The target was a HicA family toxin of a type II toxin-antitoxin system, from a Verrucomicrobiota bacterium: MRTLPEISGNALVTCLCRHWDYHLIKQIGHHVRLETVNPRFQRLTIPVREKVTVELLMLILKSVAAHKRVEINQLLETL

The starting binder was an antibody Fv, numbered here sequentially along each chain, VH and VL: VH: EVQLLESGGGLVQPGGSLRLSCAASGFTISSFETSWVRQAPGKGLEWVSAIKAGGGSTYYADSVKGRFTISRDNSKNTLYLQMNSLRAEDTAVYYCAKGSNGWTGLDFWGQGTLVTVSS VL: DIVMTQSPDSLAVSLGERATINCKSSQSHNRFFTINLVLAWYQQKPGQPPKLLIYWASNRFSGVPDRFSGSGSGTDFTLTISSLQAEDVAVYYCQQELNSILTFGQGTKVEIK

Modelled complex:
Amino acid sequence: MRTLPEISGNALVTCLCRHWDYHLIKQIGHHVRLETVNPRFQRLTIPVREKVTVELLMLILKSVAAHKRVEINQLLETL
Amino acid sequence: EVQLLESGGGLVQPGGSLRLSCAASGFTISSFETSWVRQAPGKGLEWVSAIKAGGGSTYYADSVKGRFTISRDNSKNTLYLQMNSLRAEDTAVYYCAKGSNGWTGLDFWGQGTLVTVSS
Amino acid sequence: DIVMTQSPDSLAVSLGERATINCKSSQSHNRFFTINLVLAWYQQKPGQPPKLLIYWASNRFSGVPDRFSGSGSGTDFTLTISSLQAEDVAVYYCQQELNSILTFGQGTKVEIK
């Protein structure tokens, strides 16, 4: 298992939109709403301040991995 | 080391078909967005198509929708572009390119393969 | 659809002098977001595939010399080569991704004066 990287909310949003078919919907304060329809509808809200806490990052990645039906290590490869 | 190698270009008549391949190494093709980008002789870069990671949603430039199909074979770590109903304006060098880790841009590109559509 | 417009189309600069290339997007992605996530710059030398120079509008990609810098936000972006070298003769492209559609500028050719 790769170690969990230290990343910004902006980097996480970029990864999800670039590779994982999420789309920017809007920004509300320091949070960005992303949505995907593949394989089905999912909405995420990502804080875009400097850094995402390790706890929040893991929750987001687990949610994305389960939804996309992929291993979390595939997501980590792209961060 | 990341490498991308395109093949399958050649001379084809208008209305014909051609399939391009892009063999990838140094990264897992199903984990990254990958794109085809073309460049007509003496012209600029034009994005053609992309396929996303995982479930593989596909996206196309308006100029090629309905005629071109992007796909990949994960077991061969290879990207494909099926080109049908080719037109003279499709004449170009076709590059495959990998989306960057967590960043904007296409960080690795192949050397390209030439497609010529001519009577 | 986004249109990316570069200026100038062609630029001749003496060795050691500053080259400045502008890129304008027809849509402001950043008007509604605080981030410049979507803009990249590429260098394409004669006879070679393009190479990524700048990501996130201002961040140099690995191995890119310090003389290359990017700036700008909203719809207006700039690539600067602070001291042009002979090996910098190339065509430079800006690129934006919005809604999974990638768009390149038309390119700017940089030559030695």

The site centred on the target helix running from N10 to H19, continued through D21 into the strand from H23 to Q27, and took in the C-terminal end around T78. In the starting design, VH met the end of the helix, D21 and the C-terminal region, while VL covered the strand and the start of the helix. Every statement about binding is a prediction based on a modelled interface, with structures and outcomes both computed, not measured.

## Candidate 1: VL R31K

The predicted change in binding for VL R31K was a large decrease. Neither arginine nor lysine held a steady target contact from this CDR-L1 position, and the charge stayed the same. Elsewhere, VH S31 lost its hydrogen bond to target Q74, but the contacts do not really explain so large a drop.

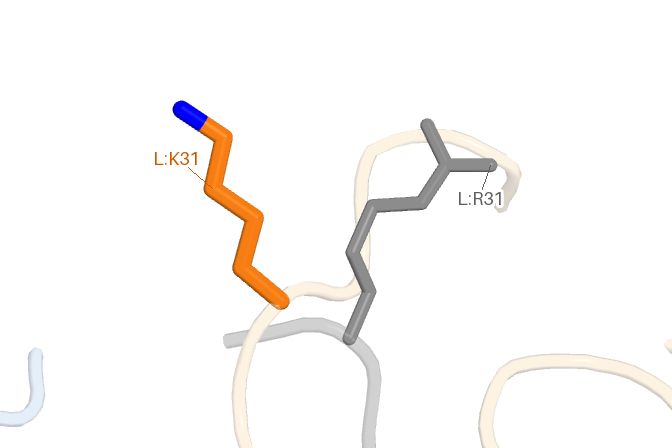
VL R31K, with the old side chain gray and the new one orange; target residues, blue in these close-ups, are too distant to appear here. In every panel, a dashed line is a polar contact in that particular model; the text goes by what most predictions agree on, which may be fewer bonds.

## Candidate 2: VH N101D

With VH N101D, the modelled grip on the target loosened sharply. This CDR-H3 asparagine had rested against target T78 and hydrogen-bonded to the backbone of target E77, whereas the variant could not be placed reliably. Aspartate lacks the amide's hydrogen-bond donor, and its negative charge may also have been unwelcome near the target's acidic C-terminal end.

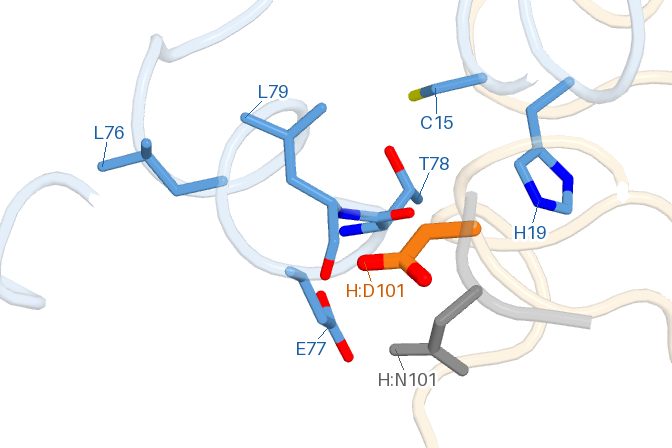
VH N101D laid onto the earlier pose, with target C15, H19 and L76 to L79.

## Candidate 3: VH G99W

VH G99W was predicted to make a much worse binder. The CDR-H3 glycine had only grazed target R18 and H19. Tryptophan lay against R18, and VL E97 gained packing there too, but hydrogen bonds disappeared from VH G105 to target R18 and from VL T34 to target Q27. The bulky ring probably won its contact by disturbing the surrounding fit.

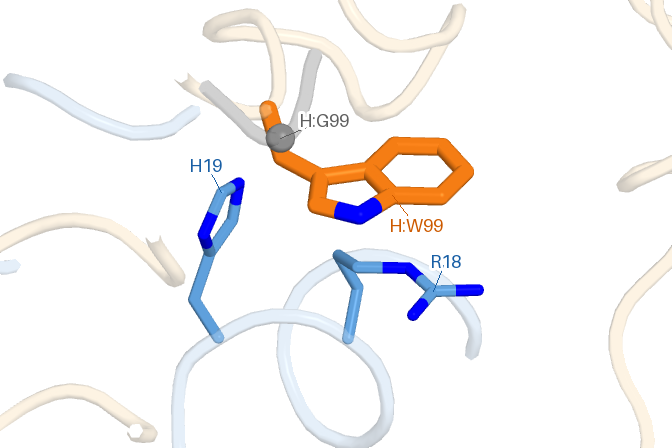
VH G99W beside target R18 and H19.

## Candidate 4: VH Y59D

Computed binding after VH Y59D was far worse than that of the best design so far, still the starting antibody. The CDR-H2 tyrosine had leaned on target D21 and hydrogen-bonded to it, and with aspartate no dependable pose emerged. A likely reason is that the edit removed the ring while setting one negative charge near another.

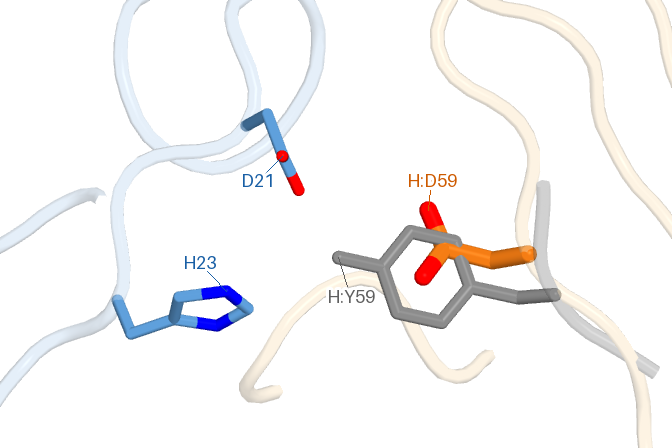
VH Y59D beside target D21 and H23.

## Candidate 5: VH S57T + VL S100D

For VH S57T + VL S100D, the prediction was a steep fall in binding. VH S57, in CDR-H2, had hydrogen-bonded to target D21 and N38, while VL S100, in CDR-L3, had brushed target D21 and H23. The variant's position on the target was uncertain. Repulsion between the new aspartate and D21 is plausible, but neither edit was tested alone.

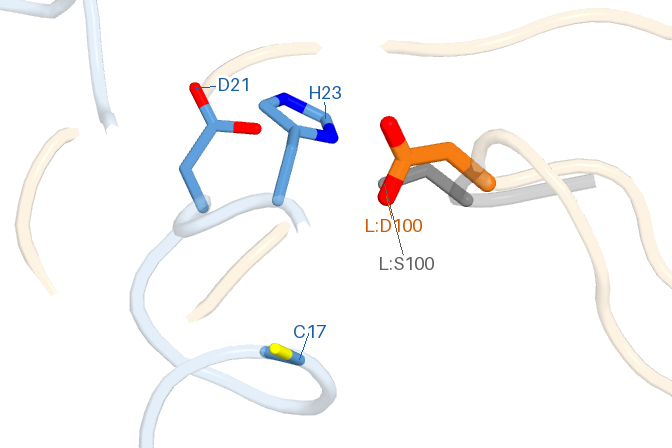
VL S100D laid onto the earlier pose, with target C17, D21 and H23.

## Candidate 6: VH G102A

The VH G102A variant had a far looser predicted grip. This CDR-H3 glycine had shared a backbone-to-backbone hydrogen bond with target T78, and adding a methyl group left the complex without a well-defined arrangement. In the starting pose, the loop may have had trouble accommodating a side chain here.

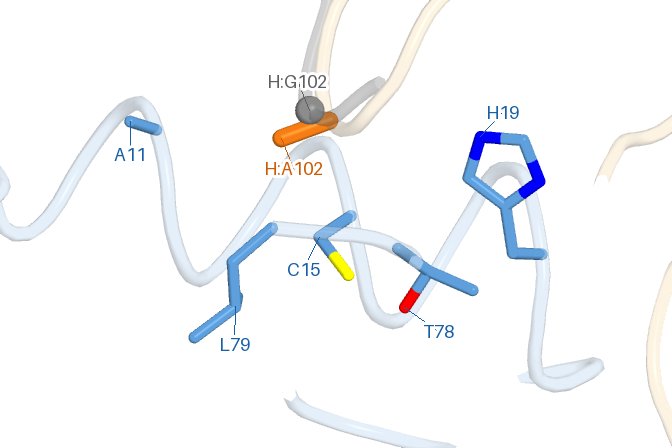
VH G102A among target A11, C15, H19, T78 and L79.

## Candidate 7: VH G54K

VH G54K probably made a much worse binder, according to the computation. The CDR-H2 glycine had sat just within reach of target W20 and V70, and the lysine variant found no convincing placement. A long, charged side chain may have crowded this edge or strained the turn, though such faint contacts cannot settle the cause.

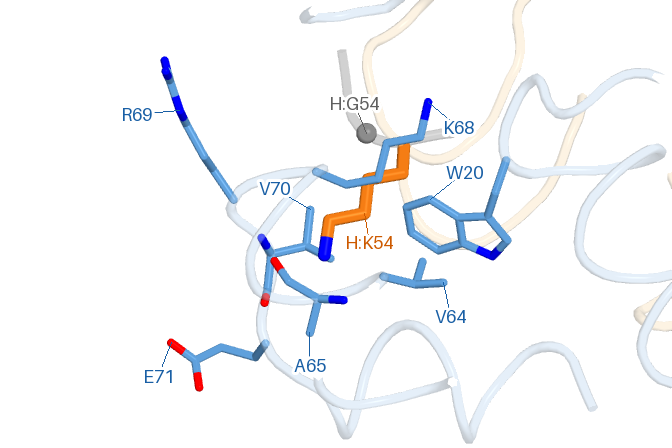
VH G54K laid onto the earlier pose, with target residues including W20, K68, R69 and V70.

## Candidate 8: VH G105W

After VH G105W, expected binding fell far below that of the best design so far. The backbone of this CDR-H3 glycine had hydrogen-bonded to target R18, while the tryptophan variant gave no trustworthy pose. As at VH position 99, the result suggests that CDR-H3 had little room for a large ring around that arginine.

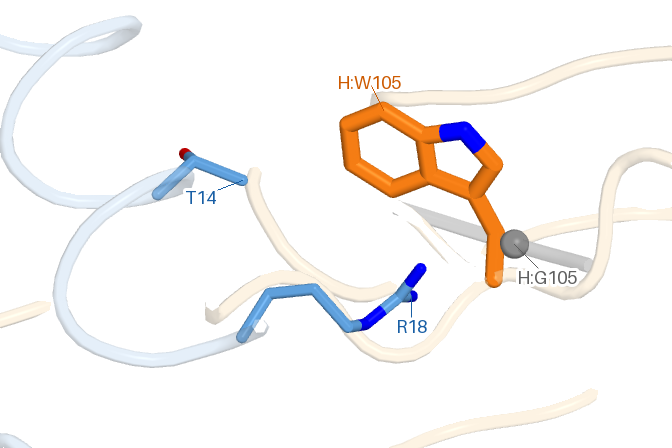
VH G105W laid onto the earlier pose, with target T14 and R18.

## Candidate 9: VH E33F + VH G102T

The predicted change for VH E33F + VH G102T was an increase in binding, and both edits were carried forward. In CDR-H1, E33 had lain against target R18 and H19, with a salt bridge to the former and a backbone hydrogen bond to the latter. Phenylalanine kept only the packing against R18, whose flat, positive end can suit an aromatic ring. In CDR-H3, position 102 traded its backbone bond to target T78 for packing against target L79, a reasonable partner for threonine's methyl group.

The whole pose shifted. VH K52 gained a salt bridge to target D21 and a hydrogen bond to the backbone of target Y22, and VH A53 gained a backbone-to-backbone bond with target R18. Meanwhile VH S31 let go of target Q74 and E77, and VH F32 left target H19. The new seating may explain why threonine was accepted where alanine had fared badly, but neither edit can take the credit alone.

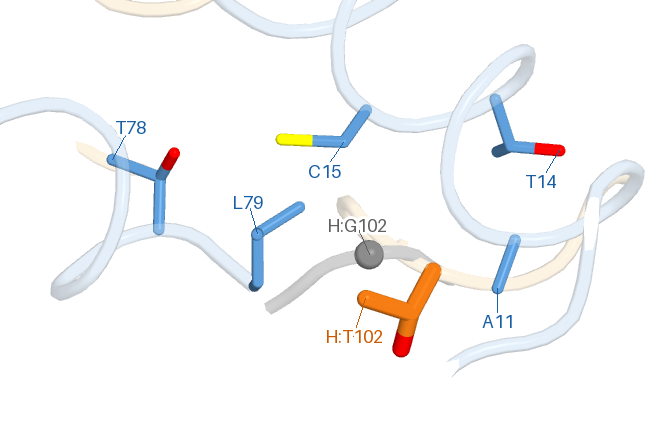
VH G102T among target A11, T14, C15, T78 and L79.

## Candidate 10: VL T34V

With VL T34V, the modelled grip neither tightened nor loosened appreciably, so threonine stayed. In the shifted pose, this CDR-L1 residue had only skimmed target Q27. Valine formed a hydrogen bond to Q27 through its backbone, which needs no side-chain hydroxyl, while VH Y59 lost one to target H23. The gain and loss may have cancelled.

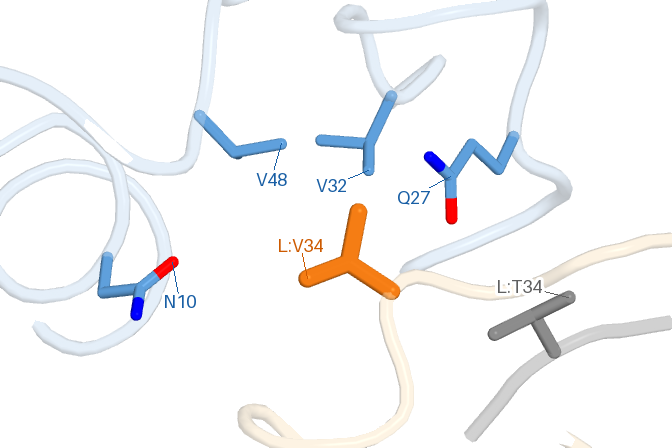
VL T34V with the old binder laid onto the new pose, near target N10, Q27, V32 and V48.

## Candidate 11: VL N30S

VL N30S was predicted to be roughly neutral and was not kept. The CDR-L1 asparagine had made glancing contact with target K26, and the shorter serine made nothing lasting. Elsewhere, VL F32 settled against target I25, and VL N99 met target H23 and bonded to the backbone of L24. VH Y59, however, lost its hold on target H23 and its hydrogen bond to D21, so contacts seem to have been redistributed without net benefit.

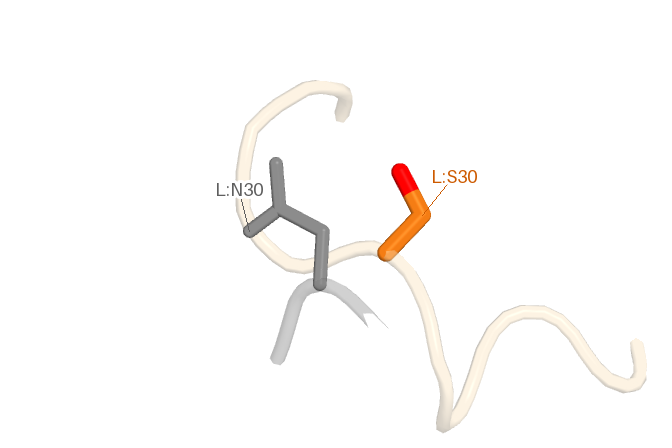
VL N30S with the old binder laid onto the new pose and no target residue near enough to draw.

## Candidate 12: VL V38K + VL S100R

Predicted binding after VL V38K + VL S100R was far worse than that of the best design so far. V38 in CDR-L1 had nestled against target L24, and S100 in CDR-L3 had hydrogen-bonded to target H23. No reliable complex emerged for the variant. Long, positive side chains probably fitted poorly along this strand, particularly beside a leucine, although either edit could have been responsible.

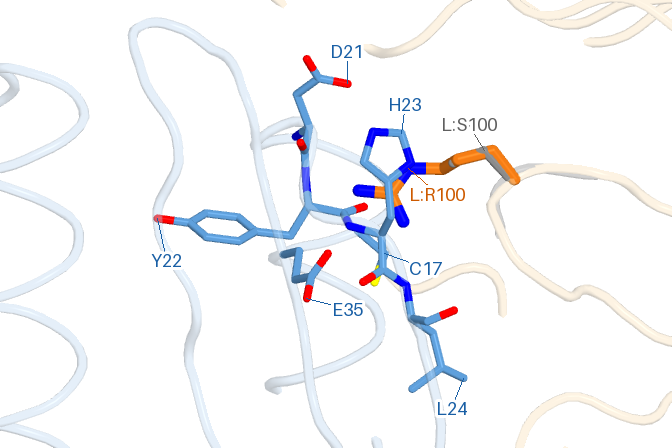
VL S100R laid onto the earlier pose, with target C17, D21 to L24 and E35.

## Candidate 13: VH F33Y + VH S100T

For VH F33Y + VH S100T, the computed change in binding was a large decrease. Locally, little differed: the CDR-H1 ring still lay against target R18, and the CDR-H3 backbone at position 100 still bonded to it.

In CDR-H2, however, VH K52, A53 and S57 lost hydrogen bonds to target Y22, R18 and D21, respectively. New contacts from VL N99 to target H23 and L24 evidently did not compensate. The added hydroxyl, the added methyl or both may have nudged VH out of register.

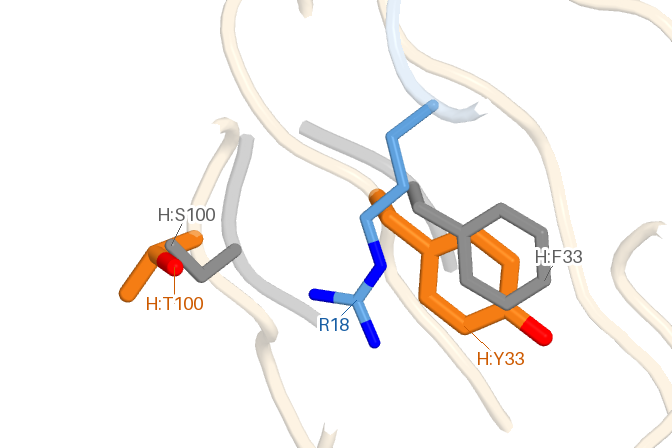
VH F33Y + VH S100T around target R18.

## Candidate 14: VL S100V

The expected grip of the VL S100V variant was about unchanged, and serine was retained. Valine, having no hydroxyl, gave up the CDR-L3 serine's hydrogen bond to target H23, and VH Y59 lost contacts with target D21 and H23. In exchange, VL N99 engaged target H23 and L24, and VL F32 paired its backbone with that of target Q27. The serine's bond therefore appeared replaceable.

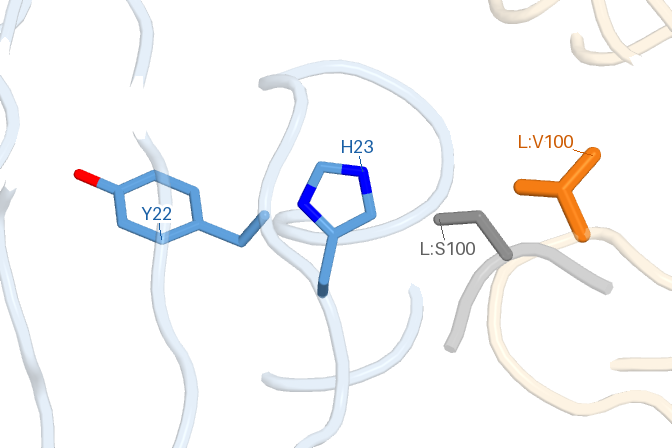
VL S100V beside target Y22 and H23.

## Candidate 15: VH A53G

VH A53G was predicted to make a better binder and was carried forward. Removing this CDR-H2 methyl group ended its packing against target H19 but preserved the backbone-to-backbone bond with target R18. New backbone hydrogen bonds ran from VH S31 to target H19 and from VL F33 to target Q27. The smaller residue may have let the loops settle more comfortably around the end of the helix.

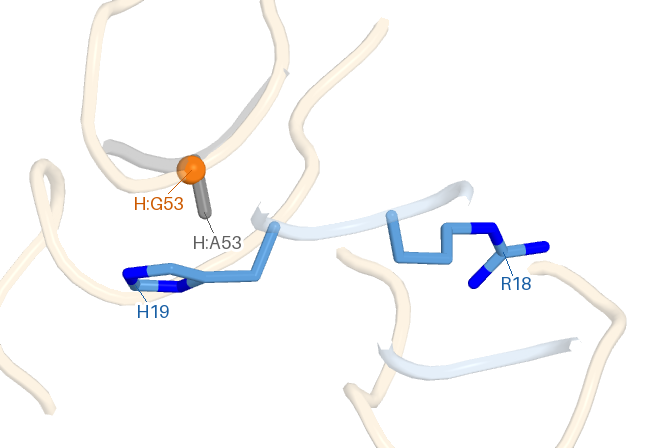
VH A53G beside target R18 and H19.

## Candidate 16: VH T104G

Modelled binding after VH T104G was better than that of the best design so far, and the edit was kept. The CDR-H3 threonine had lightly touched target T14 and R18, and glycine grazed only R18. Elsewhere, VL F33 lost its recent bond to target Q27, so the contacts do not account for the gain. Glycine possibly eased strain in the loop.

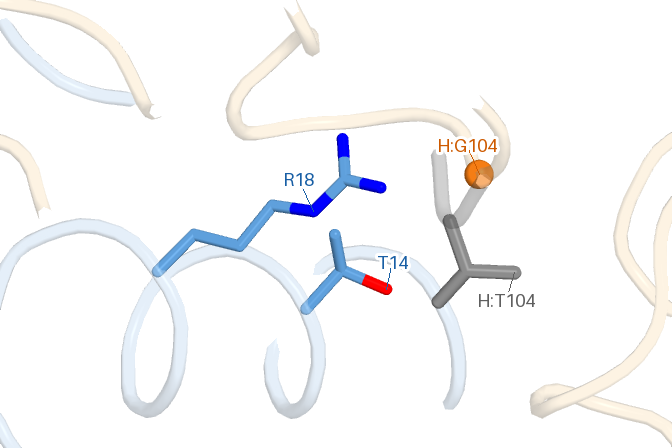
VH T104G beside target T14 and R18.

## Candidate 17: VH N101G

The predicted change for VH N101G was a decrease in binding, so asparagine stayed. By now this CDR-H3 residue rested against target C15, shared a backbone-to-backbone bond with it, and hydrogen-bonded to the backbone of target T78. Glycine merely brushed target A11, T14, C15 and H19. Packing was also lost between VH K52 and target R18, and between VH T102 and target L79, suggesting that the asparagine helped seat the surrounding interface.

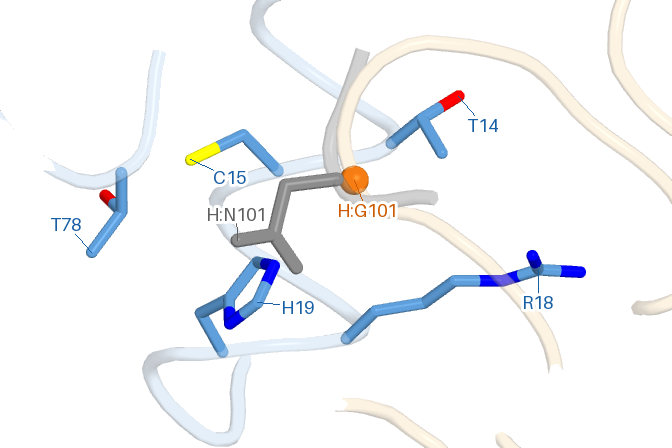
VH N101G among target T14, C15, R18, H19 and T78.

## The final design and what this target wants

The best design overall carried VH E33F + VH A53G + VH G102T + VH T104G. It was predicted to bind far better than the start, with a confidently modelled interface.

Its sequence was: VH: EVQLLESGGGLVQPGGSLRLSCAASGFTISSFFTSWVRQAPGKGLEWVSAIKGGGGSTYYADSVKGRFTISRDNSKNTLYLQMNSLRAEDTAVYYCAKGSNTWGGLDFWGQGTLVTVSS VL: DIVMTQSPDSLAVSLGERATINCKSSQSHNRFFTINLVLAWYQQKPGQPPKLLIYWASNRFSGVPDRFSGSGSGTDFTLTISSLQAEDVAVYYCQQELNSILTFGQGTKVEIK

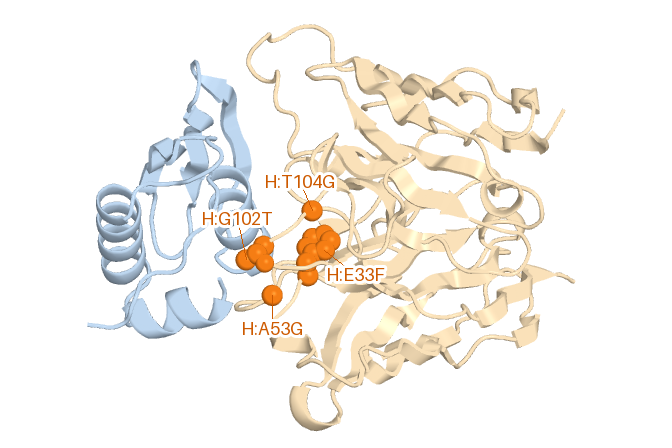
The whole final complex, with the target pale blue, the binder pale orange and the side chains that differ from the start as orange spheres.

The predictions favored a binder that surrounds target R18, with phenylalanine at VH 33, a salt bridge from VL E97, and backbone hydrogen bonds from VH G53, S100, W103 and G105. They favored glycine at VH 53 and 104, and a neutral amide at VH 101 to link target C15 and T78. Threonine at VH 102 met target L79, though its benefit was seen only together with VH F33.

Around that core, the preferred model answered target D21 with the positive VH K52 and the hydroxyl of VH S57, and target H23 with VH Y59. VL supplied largely hydrophobic cover, with F32, F33, I35 and L98 along the strand, and L37 and W56 over the start of the helix. Modest, uncharged replacements at VL 30, 34 and 100 made little predicted difference.

The predictions disfavored tryptophan at VH 99 or 105, aspartate at VH 59 or 101, glycine at VH 101, lysine at VH 54, and alanine at VH 102 in the starting antibody. They also went against the paired edits that put a charge at VL 100. Even conservative edits, such as VL R31K or VH F33Y + VH S100T, carried large predicted costs, so chemical similarity alone was a poor guide against this target.